# Side-chain changes in a minibinder against an OsmC family protein

The target was an OsmC family protein from Gammaproteobacteria, possibly a single domain of it. Its site consisted of an exposed β-strand edge, the helices beside it and a nearby loop, with many acidic residues around the rim.

Target sequence: MAMKSISVTAYLGTAYTIEADIRGHRAIIDQPQAGGGSDLGPSPLELFLFSLAGCIGSIARIAATQQRIALRGMRISVEGDLNPAGLLGKPSEDRVGFQTITIAAEIDADLSDDAKLKFLDEVCARCPLHDNIHYETALRHSMLEADCTV

Starting sequence of the 70-residue minibinder: VDEAVSDSDPFFQRQLKRIKKKARKAAGSKSASLTYRARKRGNVYFVLLRVGKRTFAFIIIRARRRRRHQ

Modelled complex:
């Protein structure tokens, strides 16, 4: 299998609203009005949790198809706990990121409780976003240069 | 490797209390019987919770403390 590259470019103007075109799909991030935003979309933290739920659901669909399990649906809820002091630039002994992420799932399939738990364990093991939370990932930072139109 | 979860794991006991409350709320019954089974693999807890006739699966991921070179 060859390596696959996935990229997203997002644009921030003078307010909190952030926009991206992702393969022709318009995506909008914002903050609630109570947080100084325009509430035009979910927050980055909310979309991070949604992407984890989506990854679990997508892998569950793939795995169920491969195993010929009649997966009628799933209900997936994801919560994360964090101390916002770090993101606000205030002193804190807590890490900046989520300290706990809790995923709740109801699985509508013809599986015993034991088989559902085994299935969910496989889904989590195959989920790239679950893996990125579990293990360190190399990060590189660089500046994008202003484009000089030729 | 999967491990049984210790009854004296203070993180797990705090999380168990929270997920029991969530499951009872989602099931619509504060008094329904509740049983659970749990195991863990490293910093990830897998909990199967039964409230009355409803079954909830919970995955609790505890953030690892970042380690510097030792």
């Amino acid at each position: 299998m060859a390596m696959k590259s996935i990229s997203v470019t997002a644009y921030l103007g003078t307010a909190y609203t952030i926009e991206a075109d992702i393969r022709g799909h318009r995506a909008i991030i914002d903050q609630p009005q109570a947080g100084g935003g325009s509430d035009l979309g979910p927050s980055p933290l909310e979309l991070f949790l949604f992407s984890l739920a989506g990854c679990i659901g997508s892998i569950a669909r793939i795995a169920a198809t491969q195993q010929r399990i009649a997966l009628r649906g799933m209900r997936i809820s994801v919560e994360g706990d964090l101390n916002p002091a770090g993101l606000l630039g205030k002193p804190s002994e807590d890490r900046v990121g989520f300290q706990t992420i809790t995923i709740a799932a109801e699985i509508d399939a013809d599986l015993s409780d034991d088989a559902k738990l085994k299935f969910l364990d496989e889904v989590c093991a195959r989920c790239p976003l679950h893996d990125n939370i579990h293990y360190e990932t190399a990060l590189r930072h660089s500046m994008l240069e202003a484009d000089c139109t030729v | 490797v999967d491990e049984a979860v210790s009854d004296s794991d203070p993180f797990f006991q705090r999380q168990l209390k929270r997920i029991k409350k969530k499951a009872r709320k989602a099931a619509g019954s504060k008094s329904a019987s509740l049983t659970y089974r749990a195991r863990k693999r490293g910093n990830v807890y897998f909990v199967l919770l039964r409230v009355g006739k409803r079954t909830f699966a919970f995955i609790i991921i505890r953030a690892r403390r970042r380690r510097r070179h030792q």

None of these binders was made or tested, and all structures and binding effects were computed predictions.

In the starting model, the binder's third strand paired with the target's strand edge: binder Ala57, Ile59, Ile61 and Ala63 formed backbone hydrogen bonds with target Ala105, Ile103, Ile101 and Gln99, respectively. All changes were to the binder. Each mutant was built from and compared with the reference, meaning the best design up to that point.

## 1. Ala63 to Lys

Ala63, at the end of the third strand, lay against target Arg95 and Gln99. Applied to this binder, Ala63 to Lys was predicted to benefit binding, and the mutant became the reference. Lysine kept those contacts and added a hydrogen bond to the backbone of target Ile133. Its length probably helped by bringing an amino group to a carbonyl beyond alanine's reach.

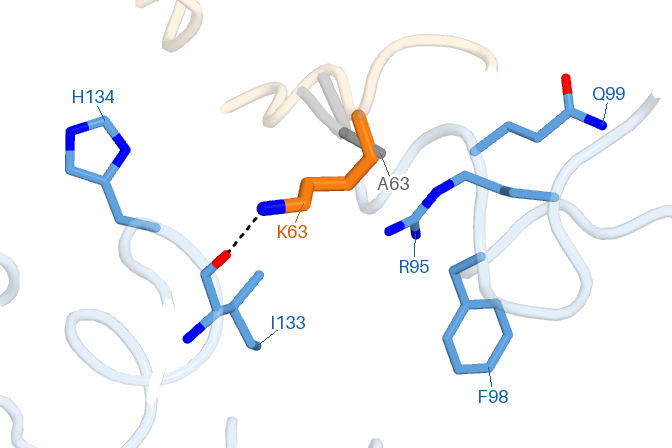
Ala63 to Lys, with the old side chain in gray, the new one in orange and target Arg95, Phe98, Gln99, Ile133 and His134 in blue. In every panel, a dashed line is a polar contact in that particular model; only those that persist from model to model count as bonds in the text.

## 2. Arg64 to Gln and Arg65 to Lys

In the loop after the third strand, Arg64 hydrogen-bonded through its backbone to target Arg95, while Arg65 grazed target Glu93 and Asp94. With both changes, the modelled complex stayed about as strong as before, and the reference was kept. Gln64 preserved the hydrogen bond, which needed no particular side chain. Lys65 made no lasting contact, but there had apparently been little to lose.

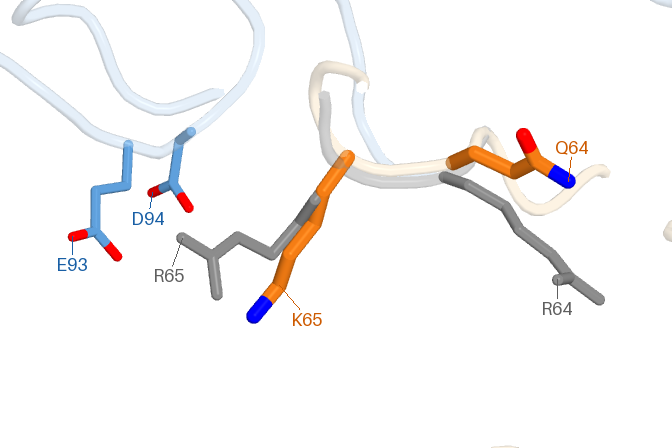
Arg64 to Gln and Arg65 to Lys, with target Glu93 and Asp94.

## 3. Ile61 to Leu and Arg65 to Ser

Ile61 paired with target Ile101 and rested its side chain on target Ile133, while Arg65 skimmed the target's loop. For binding to the target, these changes were predicted to be neutral, and neither was retained. Leu61 kept the pairing and touched target Ile101, Ile103, His130 and Ile133, and Ser65 remained marginal. The patch seemed to accept either aliphatic shape, with no evident reward for touching more neighbors.

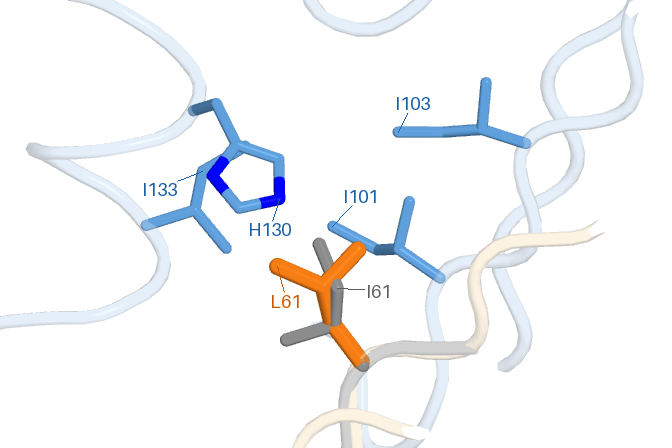
Ile61 to Leu, with target Ile101, Ile103, His130 and Ile133.

## 4. Val44 to Ala and Ile59 to Leu

Val44, in the second strand, touched target His134, and Ile59, in the third, sat among target Ile103, Leu120 and Cys124. Modelling this pair suggested poorer binding, so the reference stood. Ala44 no longer reached the target. Leu59 stayed paired with Ile103 but traded Leu120 and Cys124 for target His130. Lost packing at either position could have been responsible.

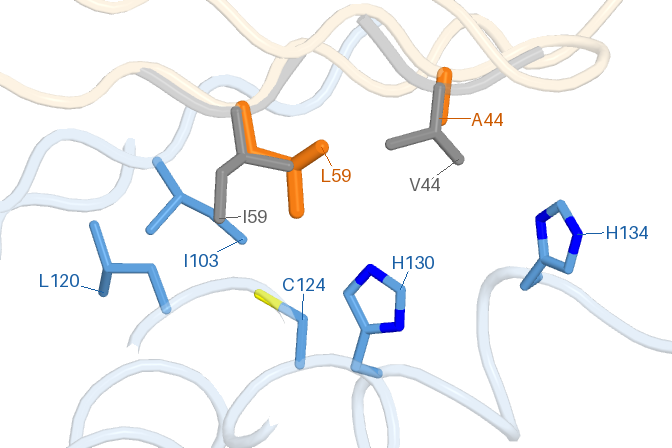
Val44 to Ala and Ile59 to Leu, with target Ile103, Leu120, Cys124, His130 and His134.

## 5. Ala57 to Val

Ala57, in the third strand, met the target only through backbone pairing with Ala105. In this binder, Ala57 to Val was predicted to be beneficial, and it was carried forward alongside Lys63. Valine kept the pairing and reached Leu117 and Leu120 on the target's helix. Elsewhere, binder Lys22 settled against target Glu79, and binder Ile61 against target His130. Valine favors strands, and it probably filled a hydrophobic space that alanine had left open.

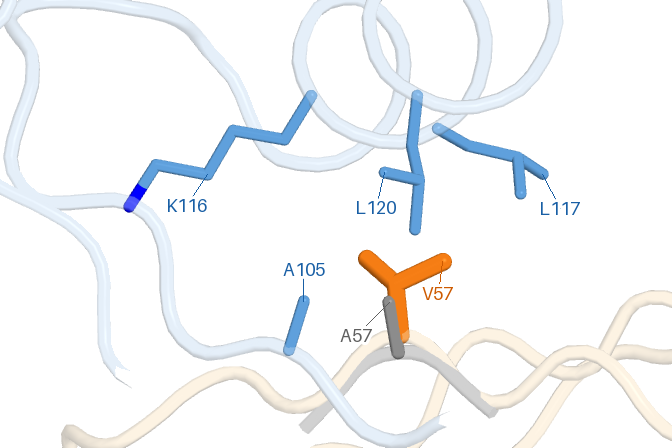
Ala57 to Val, with target Ala105, Lys116, Leu117 and Leu120.

## 6. Arg62 to Gln

Arg62, in the third strand, made only glancing contact with target Gln99. After the change to Gln, the complex was expected to hold as before, and the reference stayed. Gln62 was just as peripheral. Side chains alternate between the faces of a strand, so this one probably pointed away from the packing made by binder residues 57, 59 and 61.

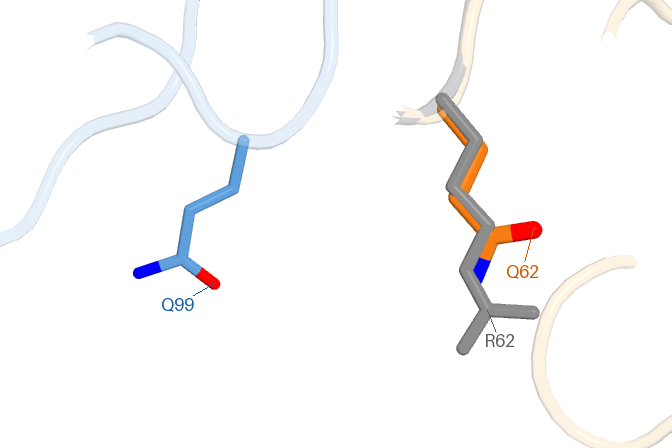
Arg62 to Gln, with target Gln99.

## 7. Phe56 to Tyr and Val57 to Tyr

In the third strand, Phe56 lay on target Glu106, and Val57 on target Leu117 and Leu120. For binding, the two tyrosines were predicted to be strongly detrimental, and they were dropped. Tyr56 still touched Glu106. Tyr57 stayed paired and contacted target Ala105, Lys116 and Leu117, but not Leu120. Binder Lys22 also lost its packing against target Glu79, although binder Lys63 and Arg65 gained contacts. A ring may have been too bulky for the space valine occupied, but the change at 56 could have contributed too.

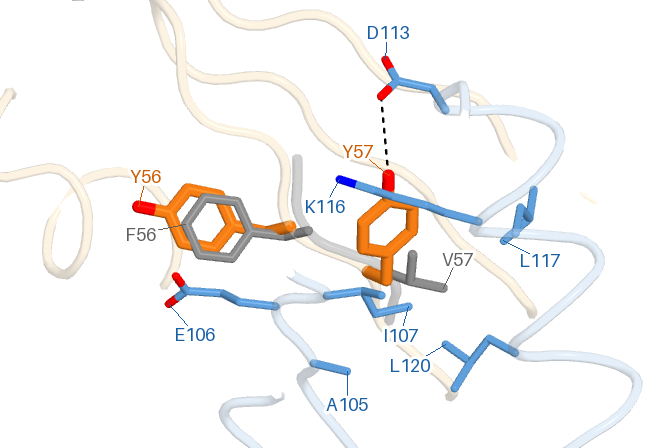
Phe56 to Tyr and Val57 to Tyr, with target residues including Ala105, Glu106, Lys116, Leu117 and Leu120.

## 8. Leu48 to Asn

Leu48, in the second strand, leaned on Asp113 of the target's helix. Scoring Leu48 to Asn suggested poorer predicted binding, and leucine was retained. Asn48 hydrogen-bonded to the backbone of Asp113 and touched target Leu117. The new bond probably did not repay the cost of taking an amide out of water and giving up a hydrophobic side chain.

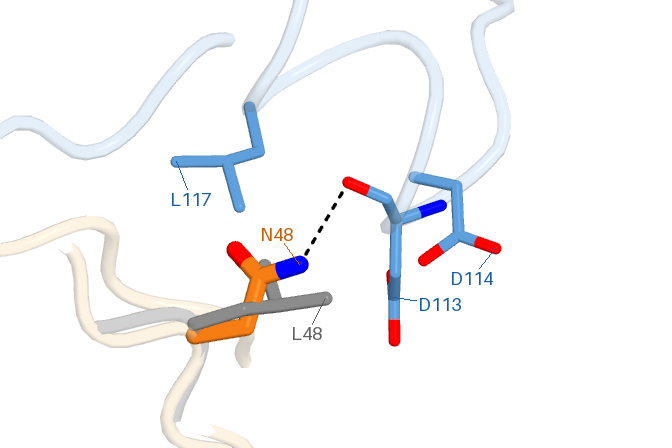
Leu48 to Asn, with target Asp113, Asp114 and Leu117.

## 9. Arg54 to Leu and Phe58 to Ser

On the third strand, Arg54 formed a salt bridge with target Glu106, and Phe58 covered target Ala104. Applied together, the changes were predicted to be highly detrimental to binding, and the reference was kept. The binder could not be placed reliably, so its new contacts were unknown. Loss of the charge pair, the aromatic cover or both may have undermined the strand pairing.

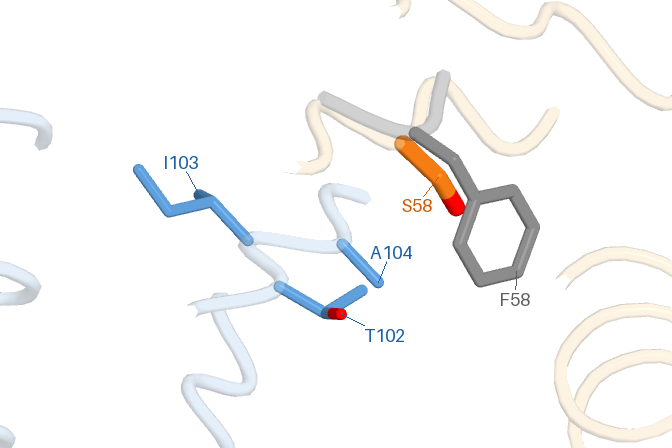
Phe58 to Ser, with target Thr102, Ile103 and Ala104.

## 10. Ile59 to Leu and Ile60 to Tyr

Midway along the third strand, Ile59 nestled against target Ile103, Leu120 and Cys124, whereas Ile60 only brushed target Thr100, Ile101 and Thr102. Owing to these changes, the predicted complex weakened greatly, and the mutant was set aside. No trustworthy bound arrangement emerged. Leu59 had also been part of mutant 4, which hinted at a preference for β-branched isoleucine, although it was never tried alone.

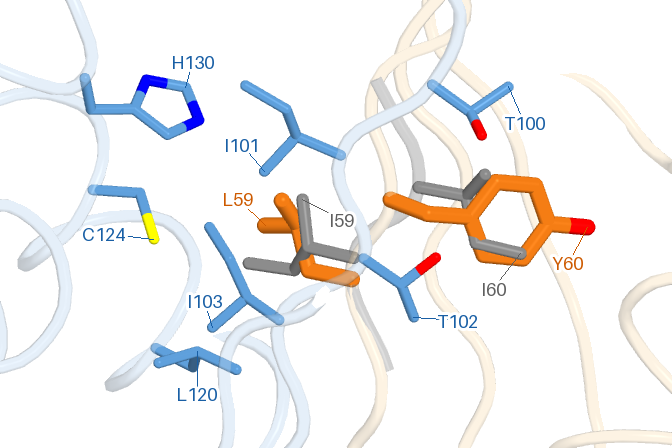
Ile59 to Leu and Ile60 to Tyr, with target Thr100 through Ile103, Leu120, Cys124 and His130.

## 11. Arg41 to Tyr and Lys63 to His

Arg41, in the first strand, formed a salt bridge with target Asp121. Lys63 lay along target Arg95 and Gln99 and bonded to the backbone of target Ile133. For binding, this pair was computed to be detrimental, and it was not adopted. Tyr41 touched and hydrogen-bonded to Asp121, while His63 touched Ile133 without bonding to it. Binder Arg64 also lost its bond to Arg95. Either long, positive side chain may have been missed at this acidic site.

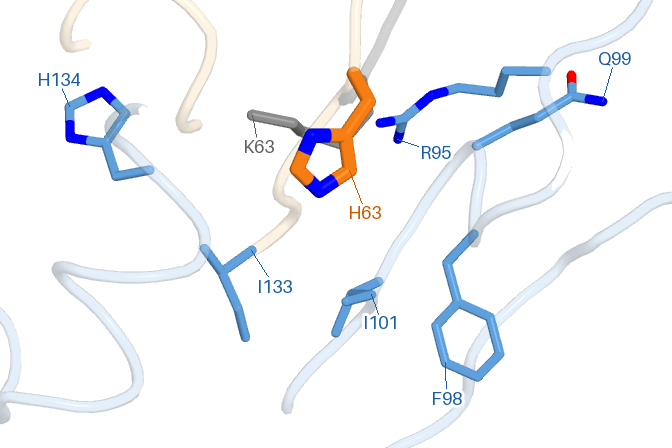
Lys63 to His, with target Arg95, Phe98, Gln99, Ile101, Ile133 and His134.

## 12. Phe46 to Ile and Phe56 to Pro

Phe46, in the second strand, rested on target Asp121, and Phe56 on target Glu106. Modelling the changes suggested far poorer binding, so the reference remained. The binder's position was too uncertain to assign contacts. Proline was the likelier cause, since it lacks a backbone NH and distorts strands, but its effect was not separated from that of Ile46.

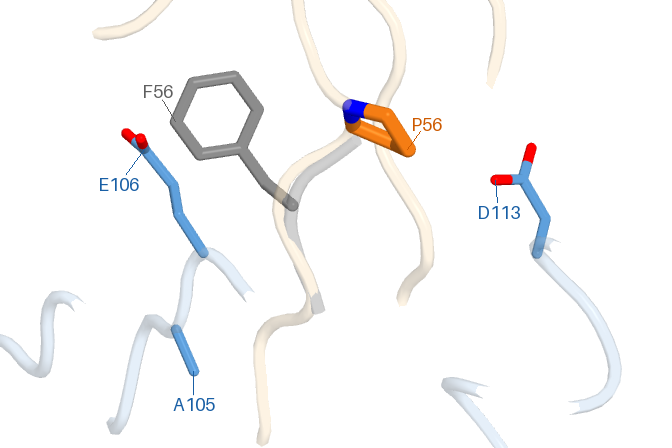
Phe56 to Pro, with target Ala105, Glu106 and Asp113.

## 13. Phe56 to Thr and Ile60 to Lys

Phe56 touched target Glu106, and Ile60, on the same face of the strand, lightly met target Thr100 through Thr102. Applied to the reference, these changes were predicted to harm binding severely, and both were discarded. Again there was no dependable model of the complex. Hydrophobic residues on this face may have supported the binder's own fold, which target contacts would not reveal.

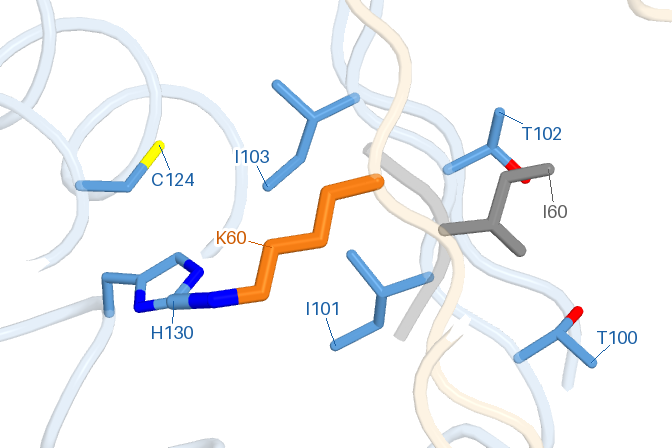
Ile60 to Lys, with target Thr100 through Ile103, Cys124 and His130.

## 14. Arg50 to Val and Thr55 to Leu

Both residues engaged target Asp113, Arg50 by a salt bridge from the second strand and Thr55 by a hydrogen bond and packing from the third. With both replaced, the predicted complex was about as stable as before, and the reference was unchanged. Val50 hardly reached Asp113, Leu55 lay against Asp113 and target Lys116, and binder Leu48 gained contact with target Leu117. Added packing may have offset the lost polar bonds.

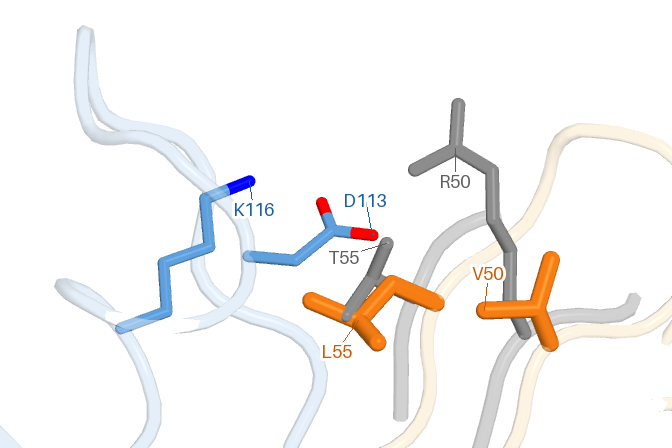
Arg50 to Val and Thr55 to Leu, with target Asp113 and Lys116.

## 15. Thr55 to Tyr and Arg64 to Tyr

Thr55 hydrogen-bonded to target Asp113, and the backbone of loop residue Arg64 to target Arg95. For binding, this combination was predicted to be very detrimental, and it was rejected. Tyr55 touched Asp113 without the hydrogen bond, Tyr64 only grazed Arg95, and binder Leu48 came away from Asp113. The ring at 55 may have crowded the helix contact, though the loop change could also have mattered.

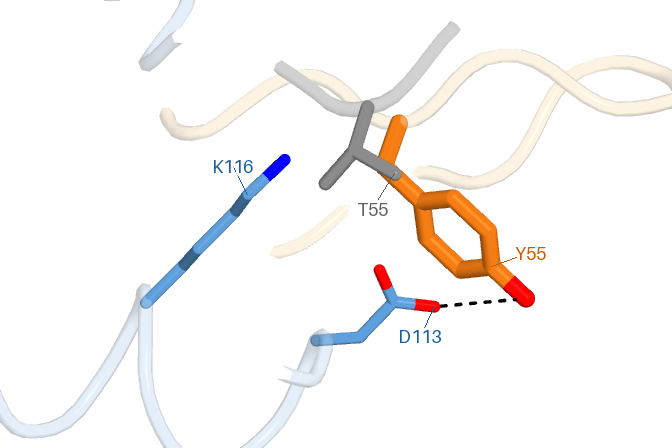
Thr55 to Tyr, with target Asp113 and Lys116.

## 16. Thr55 to Tyr and Val57 to Ala

Both residues faced the target's helix, Thr55 at Asp113 and Val57 at Leu117 and Leu120. Scoring this mutant suggested much poorer predicted binding, and the reference stood. Tyr55 again touched Asp113 without bonding, and Ala57 kept only its backbone pairing. Binder Arg50 lost its salt bridge, and binder Lys22 its packing against target Glu79. Undoing the gain of mutant 5 probably explained part of the drop, with Tyr55 plausibly adding to it.

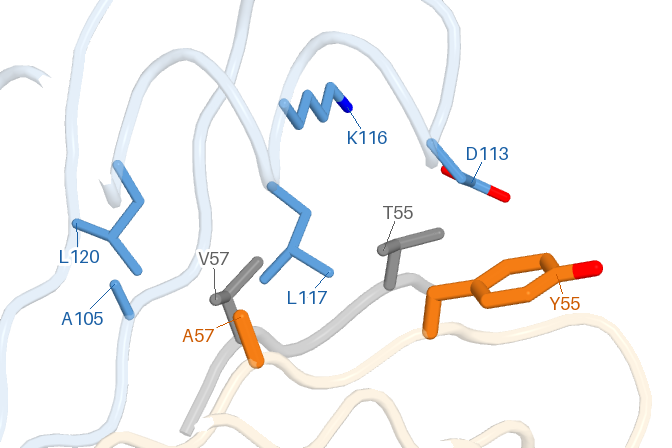
Thr55 to Tyr and Val57 to Ala, with target Ala105, Asp113, Lys116, Leu117 and Leu120.

## 17. Phe46 to Leu and Arg50 to Leu

In the second strand, Phe46 lay on target Asp121, and Arg50 formed a salt bridge with target Asp113. Applied to this binder, the two leucines were predicted to be beneficial, and the mutant became the reference. Leu46 touched target Leu117 as well as Asp121, Leu50 rested on Asp113, and binder Val57 gained contact with target Lys116. A closer aliphatic fit along the helix was the likely reason, though neither change could be credited alone. As in mutant 14, the salt bridge appeared dispensable.

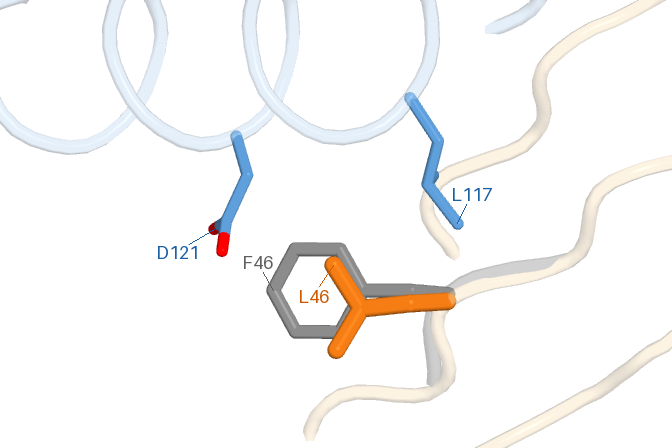
Phe46 to Leu, with target Leu117 and Asp121.

## 18. Lys22 to Arg

Lys22, in the binder's helix, lay against target Glu79 and formed a salt bridge with it. Following the change to Arg, the computed strength of the complex was about the same, so lysine stayed. Arginine preserved both interactions and added a hydrogen bond to target Ser77. That bond probably gained little in competition with water.

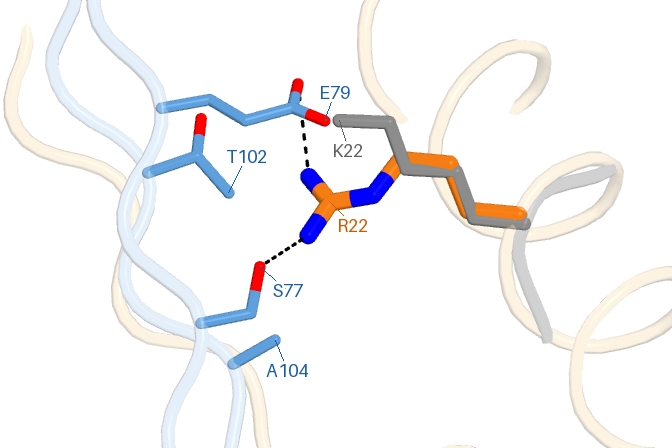
Lys22 to Arg, with target Ser77, Glu79, Thr102 and Ala104.

## 19. Tyr36 to His and Val44 to Ile

Tyr36, in the first strand, had no persistent target contact, and Val44, in the second, by now only just reached target His134. For binding to the target, the pair was predicted to be beneficial, and both changes were kept. Ile44 packed against His134, while His36 stayed off the interface. Binder Val57 gained packing with target Ala105 and Ile107, and binder Lys63 a hydrogen bond to the backbone of His134. Isoleucine's extra reach was the simplest explanation, but an indirect effect of His36 remained possible.

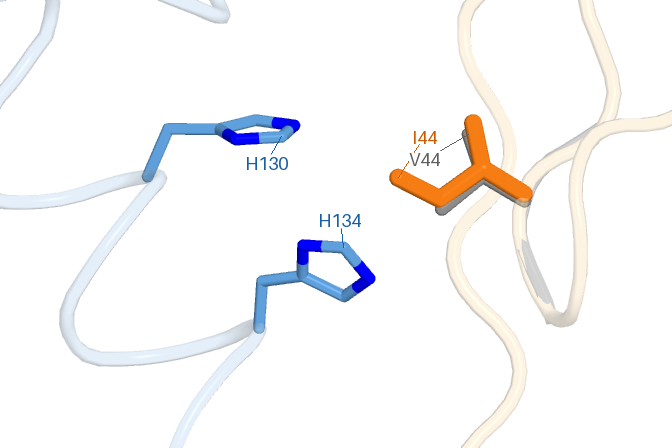
Val44 to Ile, with target His130 and His134.

## The best design

Mutant 19 was the best overall, with a confidently modelled interface and far better predicted binding than the start. It carried Tyr36 to His, Val44 to Ile, Phe46 to Leu, Arg50 to Leu, Ala57 to Val and Ala63 to Lys.

Final sequence: VDEAVSDSDPFFQRQLKRIKKKARKAAGSKSASLTHRARKRGNIYLVLLLVGKRTFVFIIIRKRRRRRHQ

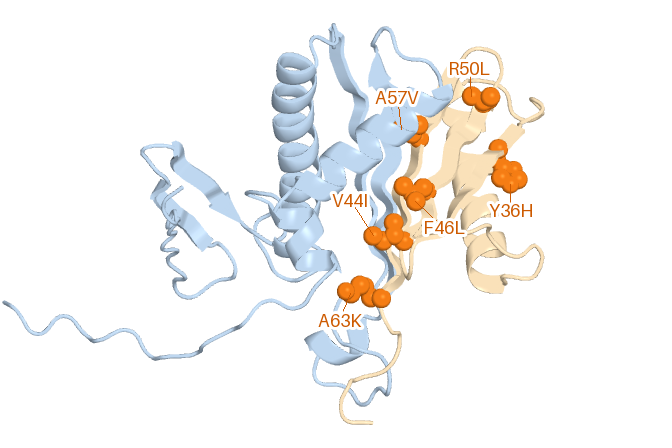
The whole final complex, with the target in pale blue, the binder in pale orange and the side chains that differ from the start as orange spheres.

## What the predictions favored for this target

The predictions favored a binder strand paired along target Gln99 to Ala105, with medium-sized aliphatic side chains facing the target's helices: Val at binder position 57, Ile at 59, and Ile or Leu at 61. Lys at 63 extended the contact to the backbone of target Ile133 and His134.

On the binder's second strand, the favored set was Ile44 with Leu46, Leu48 and Leu50, even beside acidic target residues. Around the rim, the best design kept salt bridges from binder Arg18, Lys22, Arg37, Arg41 and Arg54, whose individual worth was not isolated. Binder positions 62, 64 and 65 tolerated the polar replacements tried.

The predictions argued against Ala at 57 and Asn at 48. On the evidence of paired changes only, they also disfavored Tyr at 55 or 57, Leu at 59, Ala at 44, proline in the pairing strand, removing the positive charges at 41 and 63, and replacing binder Phe56, Phe58 or Ile60.